# Reading a two-sided site on RidA, one swap at a time

The target is the enamine deaminase RidA from Actinomycetes, part of a family known for clearing reactive enamine and imine intermediates. The binder is an 88-residue minibinder. The problem is that the site asks for opposite things at once. One side is a helix face rich in acid, the other is loops carrying basic side chains, and between them lie nonpolar patches. A binder has to put the right charge on each side and still fill the greasy middle.

Everything here is computed: a structure prediction model supplies the poses, and its confidence in the interface stands in for the effect of each swap. Nothing is measured.

Target (RidA): MSITKAGRVTAPGAPGIHLASAHGGLASACLTAPDKSLDVEGQSRQILETIDDLLAEVGGDPRQIVMAQVWLLSIDDAEDFARAWNDWLGDRPVPALSVVQASAASRSSQVEIRAYAATLR

Starting binder: GEVSEEEIQKYLEEMENAEVLELEARGFYLLVRREGGKVYAYVLDEEIDQPFAMEFSSEELYRKFFRRNRDYFAKIIRRFLEYLRREQ

Modelled complex:
């Protein structure tokens, strides 16, 4: 079985990546916010909206989130992240979630999120 | 500043609709290219050191992303127009 991929990113000085991939019933998408001038809630909303599209693109079901990993530059921002998360999740089943403090590769990133979803098949 | 909202909206419409849009100023480069049913978007702005690059597998995905993030792209266009004015 081949791996389905989407959201190719190639940029000078950075590793080439795909933001999303899927194999074996599981899809994953991960990114930091394109607009890093936003506050944590704004960066979180931007990421989560893009995750919906990326997961669907690789055959994942964005209404069937299995789990997510969240890295915050400062854990003091957890409530700001949580507002974006809860609004985005809406009436979807609540997944497993990990929220921790860490520095991302981009100095301006306040949030990085990886979500995993069951595939439609 | 001096940059009008009308100018910004004009370029945003080109980003959304043009087959190819390429914008260049000192330290700035933007490319949106539609090819083979895909859309590639790339922005380099040396002053902020935050490049954007992403390939969208369809026009529909690009337009959804673009419209959702219109404010972000408006900021990019404003910086481009400001850079052009510096070159005059």
């Amino acid at each position: 079985m081949s791996i389905t991929k989407a959201g190719r990113v190639t940029a000078p000085g950075a590793p080439g990546i795909h933001l999303a991939s899927a194999h074996g019933g599981l899809a994953s998408a991960c990114l930091t916010a394109p607009d890093k001038s936003l506050d944590v809630e704004g960066q979180s909303r931007q990421i989560l909206e893009t995750i919906d599209d990326l997961l669907a693109e690789v055959g994942g079901d964005p209404r069937q989130i299995v789990m997510a990993q969240v890295w915050l530059l400062s854990i003091d921002d957890a409530e700001d992240f949580a507002r974006a998360w809860n609004d985005w999740l809406g009436d979807r089943p609540v997944p497993a979630l990990s929220v921790v403090q860490a520095s991302a590769a981009s100095r301006s990133s306040q949030v990085e999120i990886r979500a995993y979803a069951a595939t439609l098949r | 500043g001096e940059v009008s909202e009308e100018e910004i909206q004009k370029y945003l419409e080109e980003m959304e609709n043009a087959e190819v849009l390429e914008l260049e100023a000192r330290g700035f480069y933007l490319l949106v290219r539609r090819e083979g049913g895909k859309v590639y978007a790339y922005v380099l702005d040396e002053e902020i050191d935050q490049p954007f690059a992403m390939e969208f597998s369809s026009e529909e995905l690009y337009r959804k992303f673009f419209r959702r993030n219109r404010d972000y792209f408006a900021k990019i266009i404003r910086r481009f127009l400001e850079y052009l004015r510096r070159e005059q």

On the target, the acidic helix face includes Glu49, Asp53 and Glu57, the basic loop residues are Arg8, Lys36 and Arg107, and Pro34 and Leu19 are nonpolar. In the starting model, binder Lys64 and Arg68 pair with target Asp53, while binder Phe52 and Tyr72 sit against Pro34. Each step below is compared with the incumbent, the best design so far.

## p.Glu55Gln

p.Glu55Gln on the binder: predicted binding down vs. the incumbent, which stays. Glu55 lies on strand 4, where its backbone hydrogen-bonds with the backbone of target Arg8. With Gln55 the model gives no placement it trusts. Gln is similar in size but neutral, so the likely cost is a lost negative charge beside a basic residue.

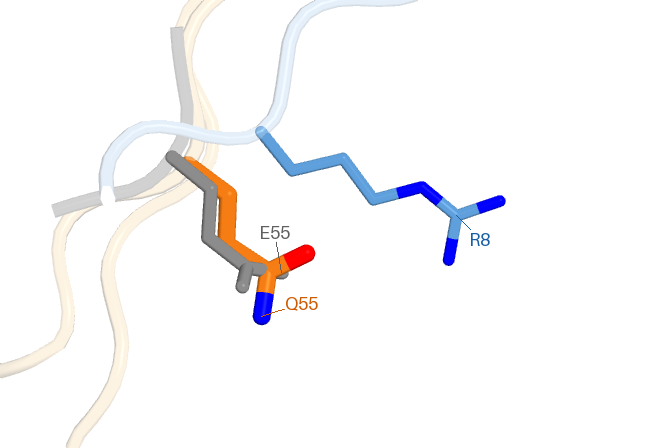
Close-up of p.Glu55Gln, with the old side chain in gray, the new one in orange and target Arg8 in blue. Here and below, any dashes link polar atoms that lie close in one sampled model; some don't hold up in repeat predictions, and the text doesn't count them.

## p.Glu55Asp

The p.Glu55Asp variant, set against the incumbent, is a weaker binder of the target by prediction, and the incumbent stays. The same strand pairing with Arg8 is at stake, and again no reliable pose comes back. Asp keeps the charge but is shorter, which suggests that reach matters here as well as sign.

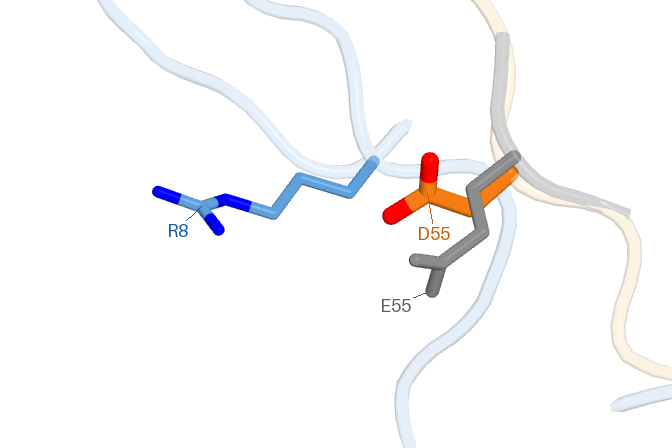
Close-up of p.Glu55Asp beside target Arg8.

## p.Ile48Tyr + p.Tyr72Phe

p.Ile48Tyr + p.Tyr72Phe vs. the incumbent: predicted stronger, so the pair is carried forward. Residue 48, in a loop, has no steady target contact before or after. On helix 3, Phe72 keeps Tyr72's packing against Pro34 and Asp35, so the ring seems to matter more than the hydroxyl. Binder Tyr42 also gains packing on Ala11. The two swaps are not separated, so neither gets the credit.

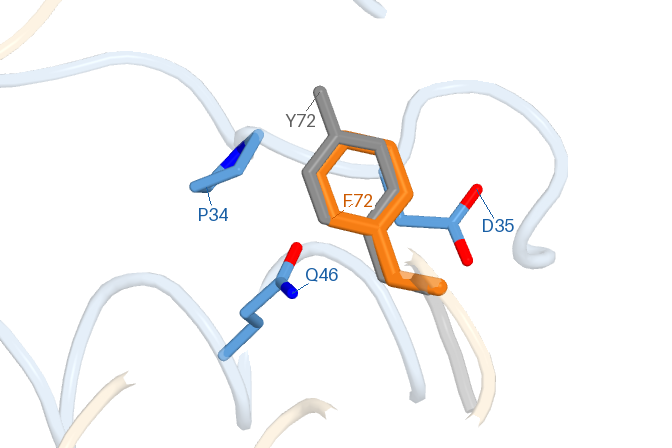
Close-up of p.Tyr72Phe with target Pro34, Asp35 and Gln46.

## p.Phe72Asp

Variant p.Phe72Asp -> predicted affinity loss, and a large one; the incumbent stays. Phe72 packs on Pro34 and Asp35, and the model cannot settle the Asp version. The swap trades a nonpolar ring for a negative charge next to the target's own Asp35, a plausible source of the damage.

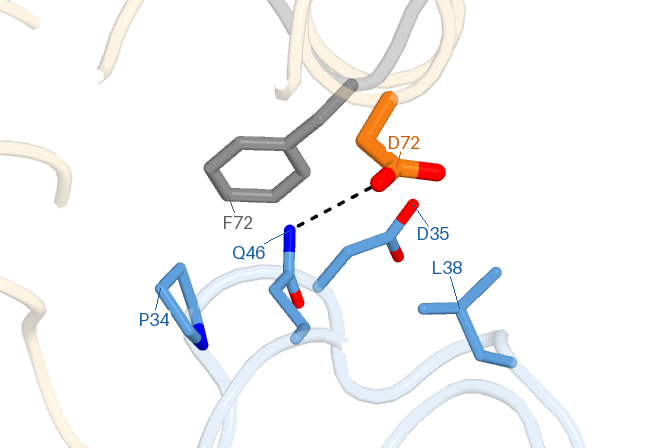
Close-up of p.Phe72Asp with target Pro34, Asp35, Leu38 and Gln46.

## p.Gln50Ala + p.Ala53His + p.Glu55Gln + p.Phe65Leu

When p.Gln50Ala + p.Ala53His + p.Glu55Gln + p.Phe65Leu is introduced into the incumbent, predicted binding to the target declines sharply, and the incumbent stays. Before the change, Gln50 grazes Lys36, Ala53 brushes Val9 and Thr10, Glu55 holds Arg8, and Phe65 on helix 2 packs on Pro34. None of the replacements is confidently placed. Glu55Gln is already unfavorable alone, but the share of the other three is unknown.

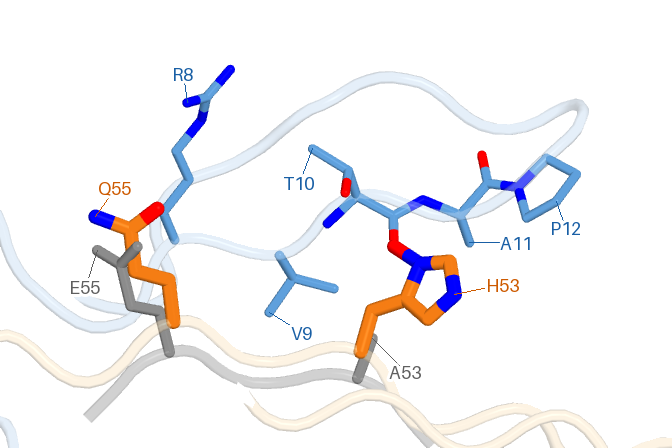
Close-up of p.Ala53His and p.Glu55Gln with target Arg8, Val9, Thr10, Ala11 and Pro12.

## p.Phe65Trp

p.Phe65Trp on the binder: predicted binding far down vs. the incumbent, which stays. Phe65 packs on Pro34; Trp65 only grazes Thr50. Packing by Tyr42 on Ala11 and by Glu55 on Arg8 disappears too. Trp is still aromatic but larger, so the pocket probably has no room for the extra bulk.

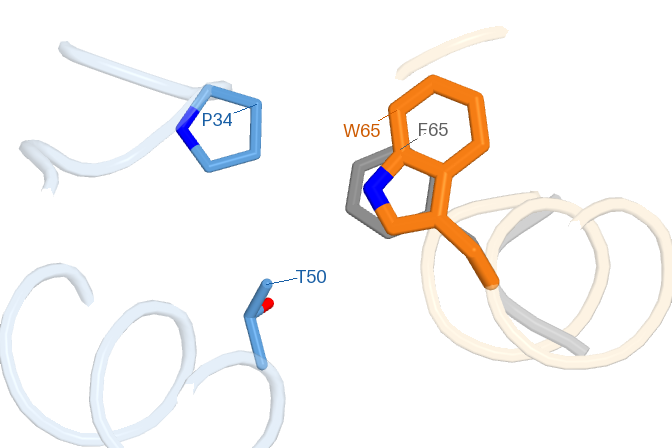
Close-up of p.Phe65Trp with target Pro34 and Thr50.

## p.Arg33Lys + p.Leu61Ala + p.Arg70Leu + p.Phe73Met

The p.Arg33Lys + p.Leu61Ala + p.Arg70Leu + p.Phe73Met variant, set against the incumbent, is a stronger binder of the target by prediction, and it becomes the new incumbent. Only residue 61, on helix 2, meets the target: Leu61 packs on Glu57, while Ala61 hardly reaches it. Residues 33, 70 and 73 have no steady contact in either design. The contacts therefore don't explain the gain, and it belongs to the set as a whole.

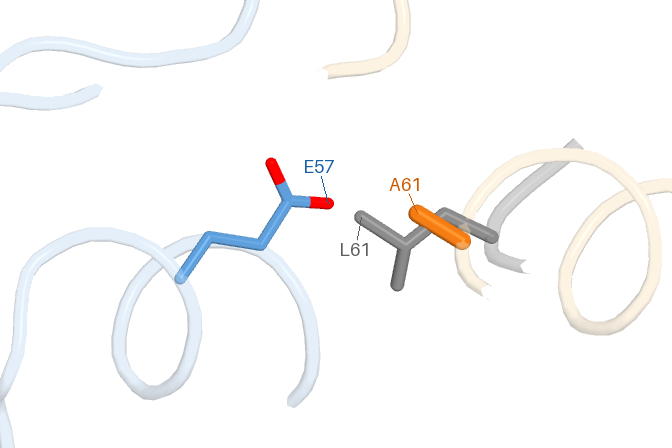
Close-up of p.Leu61Ala with target Glu57.

## p.Phe52Leu + p.Glu55Phe

p.Phe52Leu + p.Glu55Phe vs. the incumbent: much weaker, as predicted, and the incumbent stays. Both residues are on strand 4, with Phe52 against Pro34 and Glu55 against Arg8. Neither replacement gets a trustworthy pose. Phe55 gives up the negative charge facing Arg8, which fits the earlier losses there, though the effect of Leu52 can't be separated.

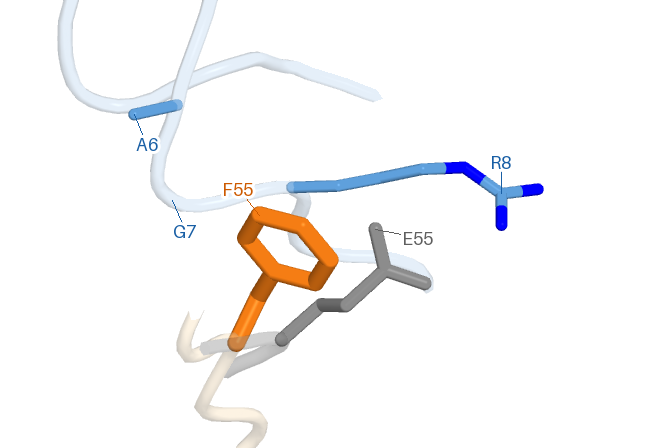
Close-up of p.Glu55Phe, the variant laid onto the earlier design's pose, with target Ala6, Gly7 and Arg8.

## p.Asp49Asn + p.Ala53Glu + p.Glu55Ala + p.Arg68Tyr

Variant p.Asp49Asn + p.Ala53Glu + p.Glu55Ala + p.Arg68Tyr -> predicted affinity loss, again large; the incumbent stays. Asp49, in a loop, hydrogen-bonds with Ser106, Arg107 and Ser108, and Arg68 on helix 2 forms a salt bridge with Asp53. The variant has no dependable pose. Three of the swaps remove a charge that faces an opposite or polar partner, a likely problem, but the blame can't be divided.

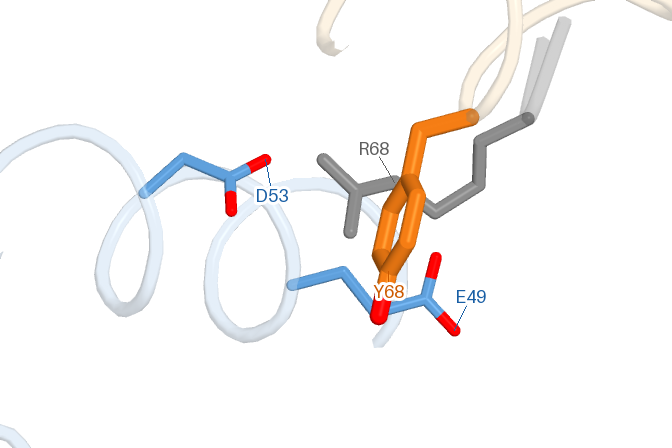
Close-up of p.Arg68Tyr with target Glu49 and Asp53.

## p.Asn69Thr

When p.Asn69Thr is introduced into the incumbent, predicted binding to the target declines, and the incumbent stays. Asn69, in a loop, hydrogen-bonds with Gln46, which Thr69 merely brushes. Thr is shorter and has no amide, so it probably can't replace that bond. Asp49 also loses its packing on Arg107.

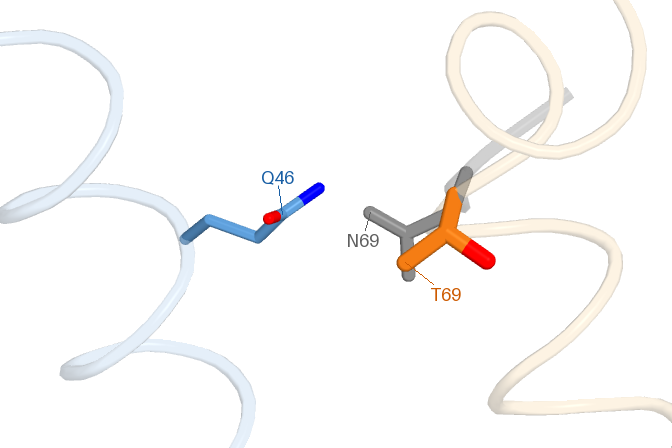
Close-up of p.Asn69Thr with target Gln46.

## p.Tyr48Asp + p.Gln50Asn + p.Glu59Asp + p.Tyr83Arg

p.Tyr48Asp + p.Gln50Asn + p.Glu59Asp + p.Tyr83Arg on the binder: predicted binding flat vs. the incumbent, which stays. Asn50 keeps its packing on Lys36 and its hydrogen bond to Ser106, and adds one to Ser108. Asp48 just touches Ser108. Against that, Asp49 loses several contacts with Ser106 and Arg107. Polar gains and losses may roughly cancel; residues 59 and 83 don't touch the target steadily.

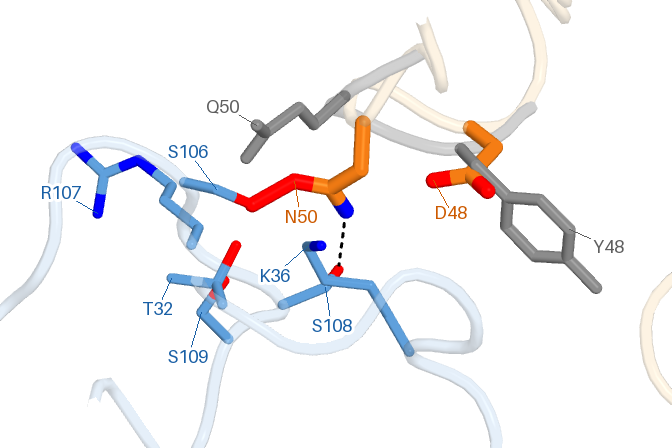
Close-up of p.Gln50Asn and p.Tyr48Asp with target Thr32, Lys36, Ser106, Arg107, Ser108 and Ser109.

## p.Ala53Phe

The p.Ala53Phe variant, set against the incumbent, is a weaker binder of the target by prediction, and the incumbent stays. On strand 4, Ala53 only skims Val9 and Thr10, whereas Phe53 packs firmly on Val9. Yet Asp49 loses packing on Arg107, Gln50 on Ser106 and Met54 on Leu54. The added bulk probably disturbs its neighbors more than it helps.

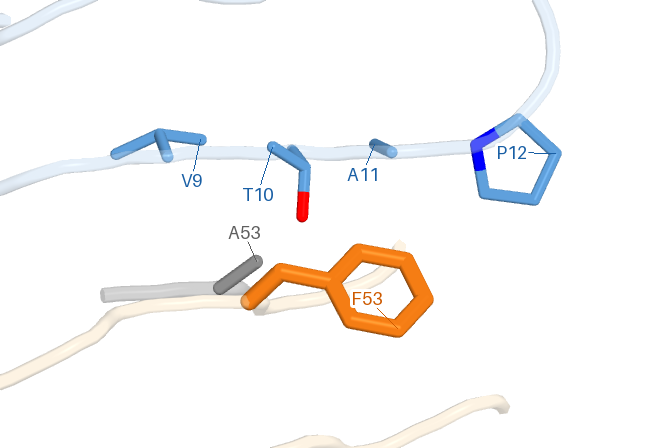
Close-up of p.Ala53Phe with target Val9, Thr10, Ala11 and Pro12.

## p.Arg68Leu + p.Phe72Arg

p.Arg68Leu + p.Phe72Arg vs. the incumbent: predicted much weaker, so the incumbent stays. Arg68 packs on Glu49 and pairs with Asp53; Phe72 packs on Pro34 and Asp35. No confident arrangement survives. Leu68 has no charge to offer the acids, and Arg72 has no ring for Pro34, but the two effects are not isolated.

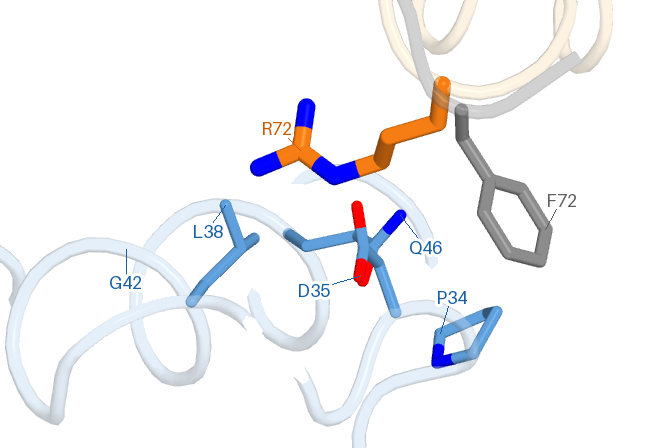
Close-up of p.Phe72Arg with target Pro34, Asp35, Leu38, Gly42 and Gln46.

## p.Ala74Arg

Variant p.Ala74Arg -> predicted affinity gain, and the swap is carried forward. Residue 74, on helix 3, has no steady target contact as Ala or Arg. Elsewhere, Tyr48 now packs on Lys36 and Ser108, and Gln50 gains a hydrogen bond to Thr32 while giving up its bond to Ser106. The swap stands alone, so the gain is its own, but the contacts don't show how it arises.

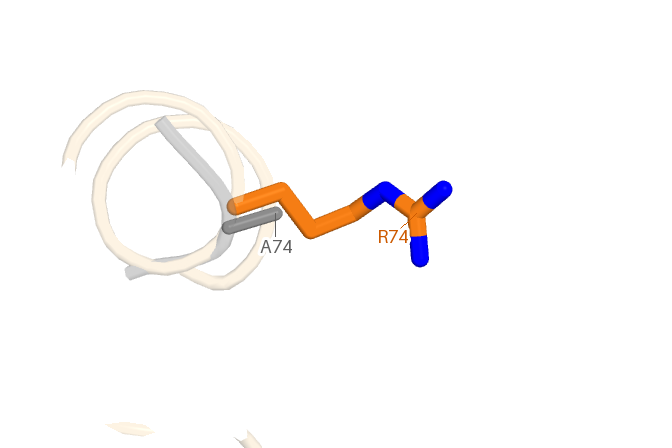
Close-up of p.Ala74Arg, where no target residue is close enough to be drawn.

## p.Tyr48Ala + p.Phe65Tyr

When p.Tyr48Ala + p.Phe65Tyr is introduced into the incumbent, predicted binding to the target declines sharply, and the incumbent stays. Tyr48 packs on Lys36 and Ser108, and Phe65 on Pro34; the model is unsure of both replacements. Ala48 is too small to cover what Tyr48 covers, and Tyr65 brings a polar hydroxyl to a nonpolar contact. Either could be responsible.

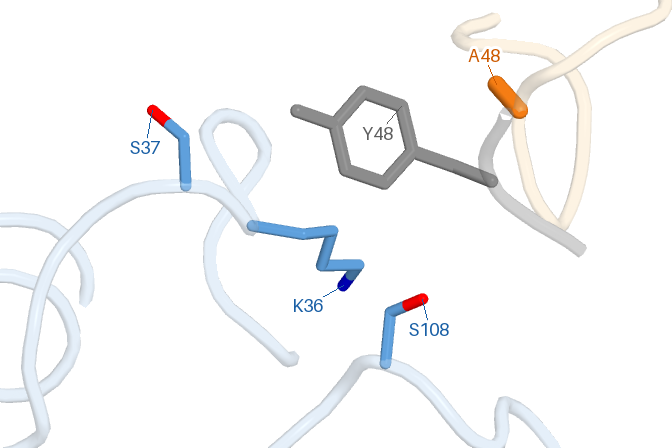
Close-up of p.Tyr48Ala with target Lys36, Ser37 and Ser108.

## p.Gln50Ser + p.Phe65Tyr

p.Gln50Ser + p.Phe65Tyr on the binder: predicted binding far down vs. the incumbent, which stays. Gln50 hydrogen-bonds with Thr32 and Lys36; the shorter Ser50 bonds only with Ser106. Tyr65 skims Pro34 and Thr50 where Phe65 packs on Pro34, and Tyr48 loses Ser108. Shorter reach at 50 and added polarity at 65 are both plausible causes.

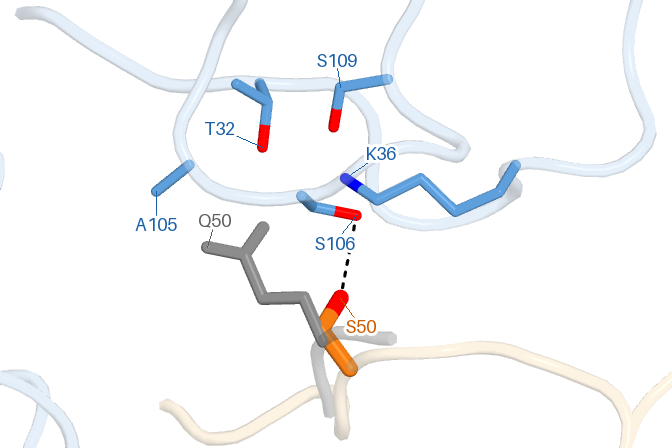
Close-up of p.Gln50Ser with target Thr32, Lys36, Ala105, Ser106 and Ser109.

## p.Ala53Met

The p.Ala53Met variant, set against the incumbent, is a much weaker binder of the target by prediction, and the incumbent stays. Met53 touches Val9 and Thr10 as lightly as Ala53 does. The losses are nearby: Tyr40's hydrogen bond to the backbone of Thr10, and Tyr48's packing on Lys36 and Ser108. As with Phe53, size is the likely culprit.

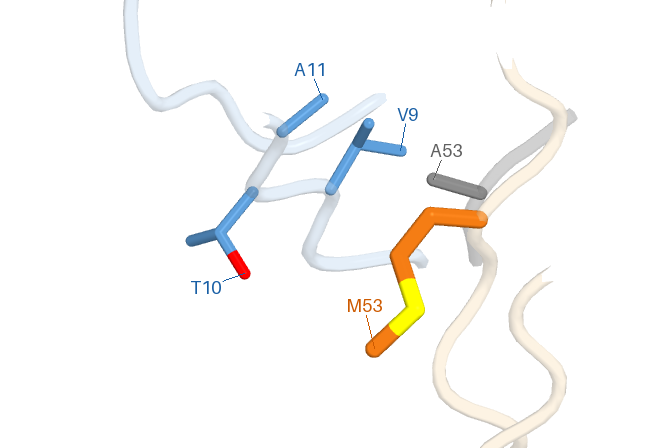
Close-up of p.Ala53Met with target Val9, Thr10 and Ala11.

## p.Ala41Leu + p.Tyr48Asp + p.Gln50Asn + p.Met54Arg

p.Ala41Leu + p.Tyr48Asp + p.Gln50Asn + p.Met54Arg vs. the incumbent: much weaker, as predicted, and the incumbent stays. Asp48 loses Tyr48's packing on Lys36 and Ser108, while Asn50 still bonds with Ser106 and Ser108. Arg54 still packs on Leu19, and residue 41 touches nothing steadily. Tyr40, Tyr42 and Asp49 each lose a contact. Losing the ring at 48 may contribute, but the set can't be untangled.

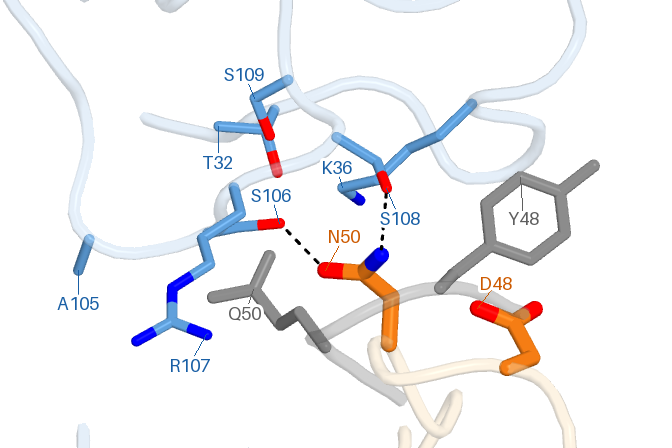
Close-up of p.Gln50Asn and p.Tyr48Asp with target Thr32, Lys36, Ala105, Ser106, Arg107, Ser108 and Ser109.

## The overall best

The best design is the p.Ala74Arg incumbent, which also carries Tyr48, Phe72, Lys33, Ala61, Leu70 and Met73. It is predicted to bind far better than the starting design.

Final binder: GEVSEEEIQKYLEEMENAEVLELEARGFYLLVKREGGKVYAYVLDEEYDQPFAMEFSSEEAYRKFFRRNLDFMRKIIRRFLEYLRREQ

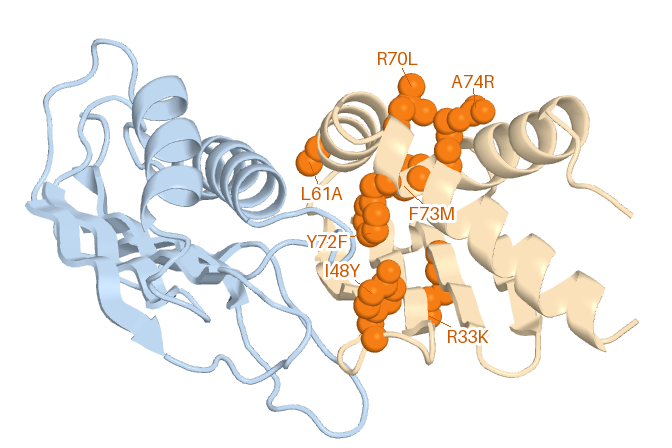
The whole final complex, with the target in pale blue, the binder in pale orange and the side chains that differ from the start as orange spheres.

## What this target wants from a binder

The predictions favor matching charge to each side. Facing Arg8, position 55 wants Glu: neutral Gln and shorter Asp each lose alone. Facing the acidic helix, Lys64 and Arg68 pair with Asp53. Lys64 is never tested, and Arg68 is replaced only alongside other swaps, so its importance is likely rather than shown.

Around Pro34, the predictions favor aromatic side chains of the right size. Position 72 takes Phe or Tyr and should avoid Asp; Arg fails there too, though in company. Position 65 wants Phe, since Trp alone is costly, and Leu and Tyr appear only in losing sets. Phe52 looks useful on less evidence.

Position 53 should stay small: Phe and Met each lose alone. Asn69 is favored for its bond to Gln46. In the loop, Tyr48, Asp49 and Gln50 meet Lys36 and the Ser106 to Ser108 stretch, but their swaps always come in groups, so that advice is tentative. Finally, Arg74 helps without touching the target, a reminder that a contact list doesn't capture everything the model rewards.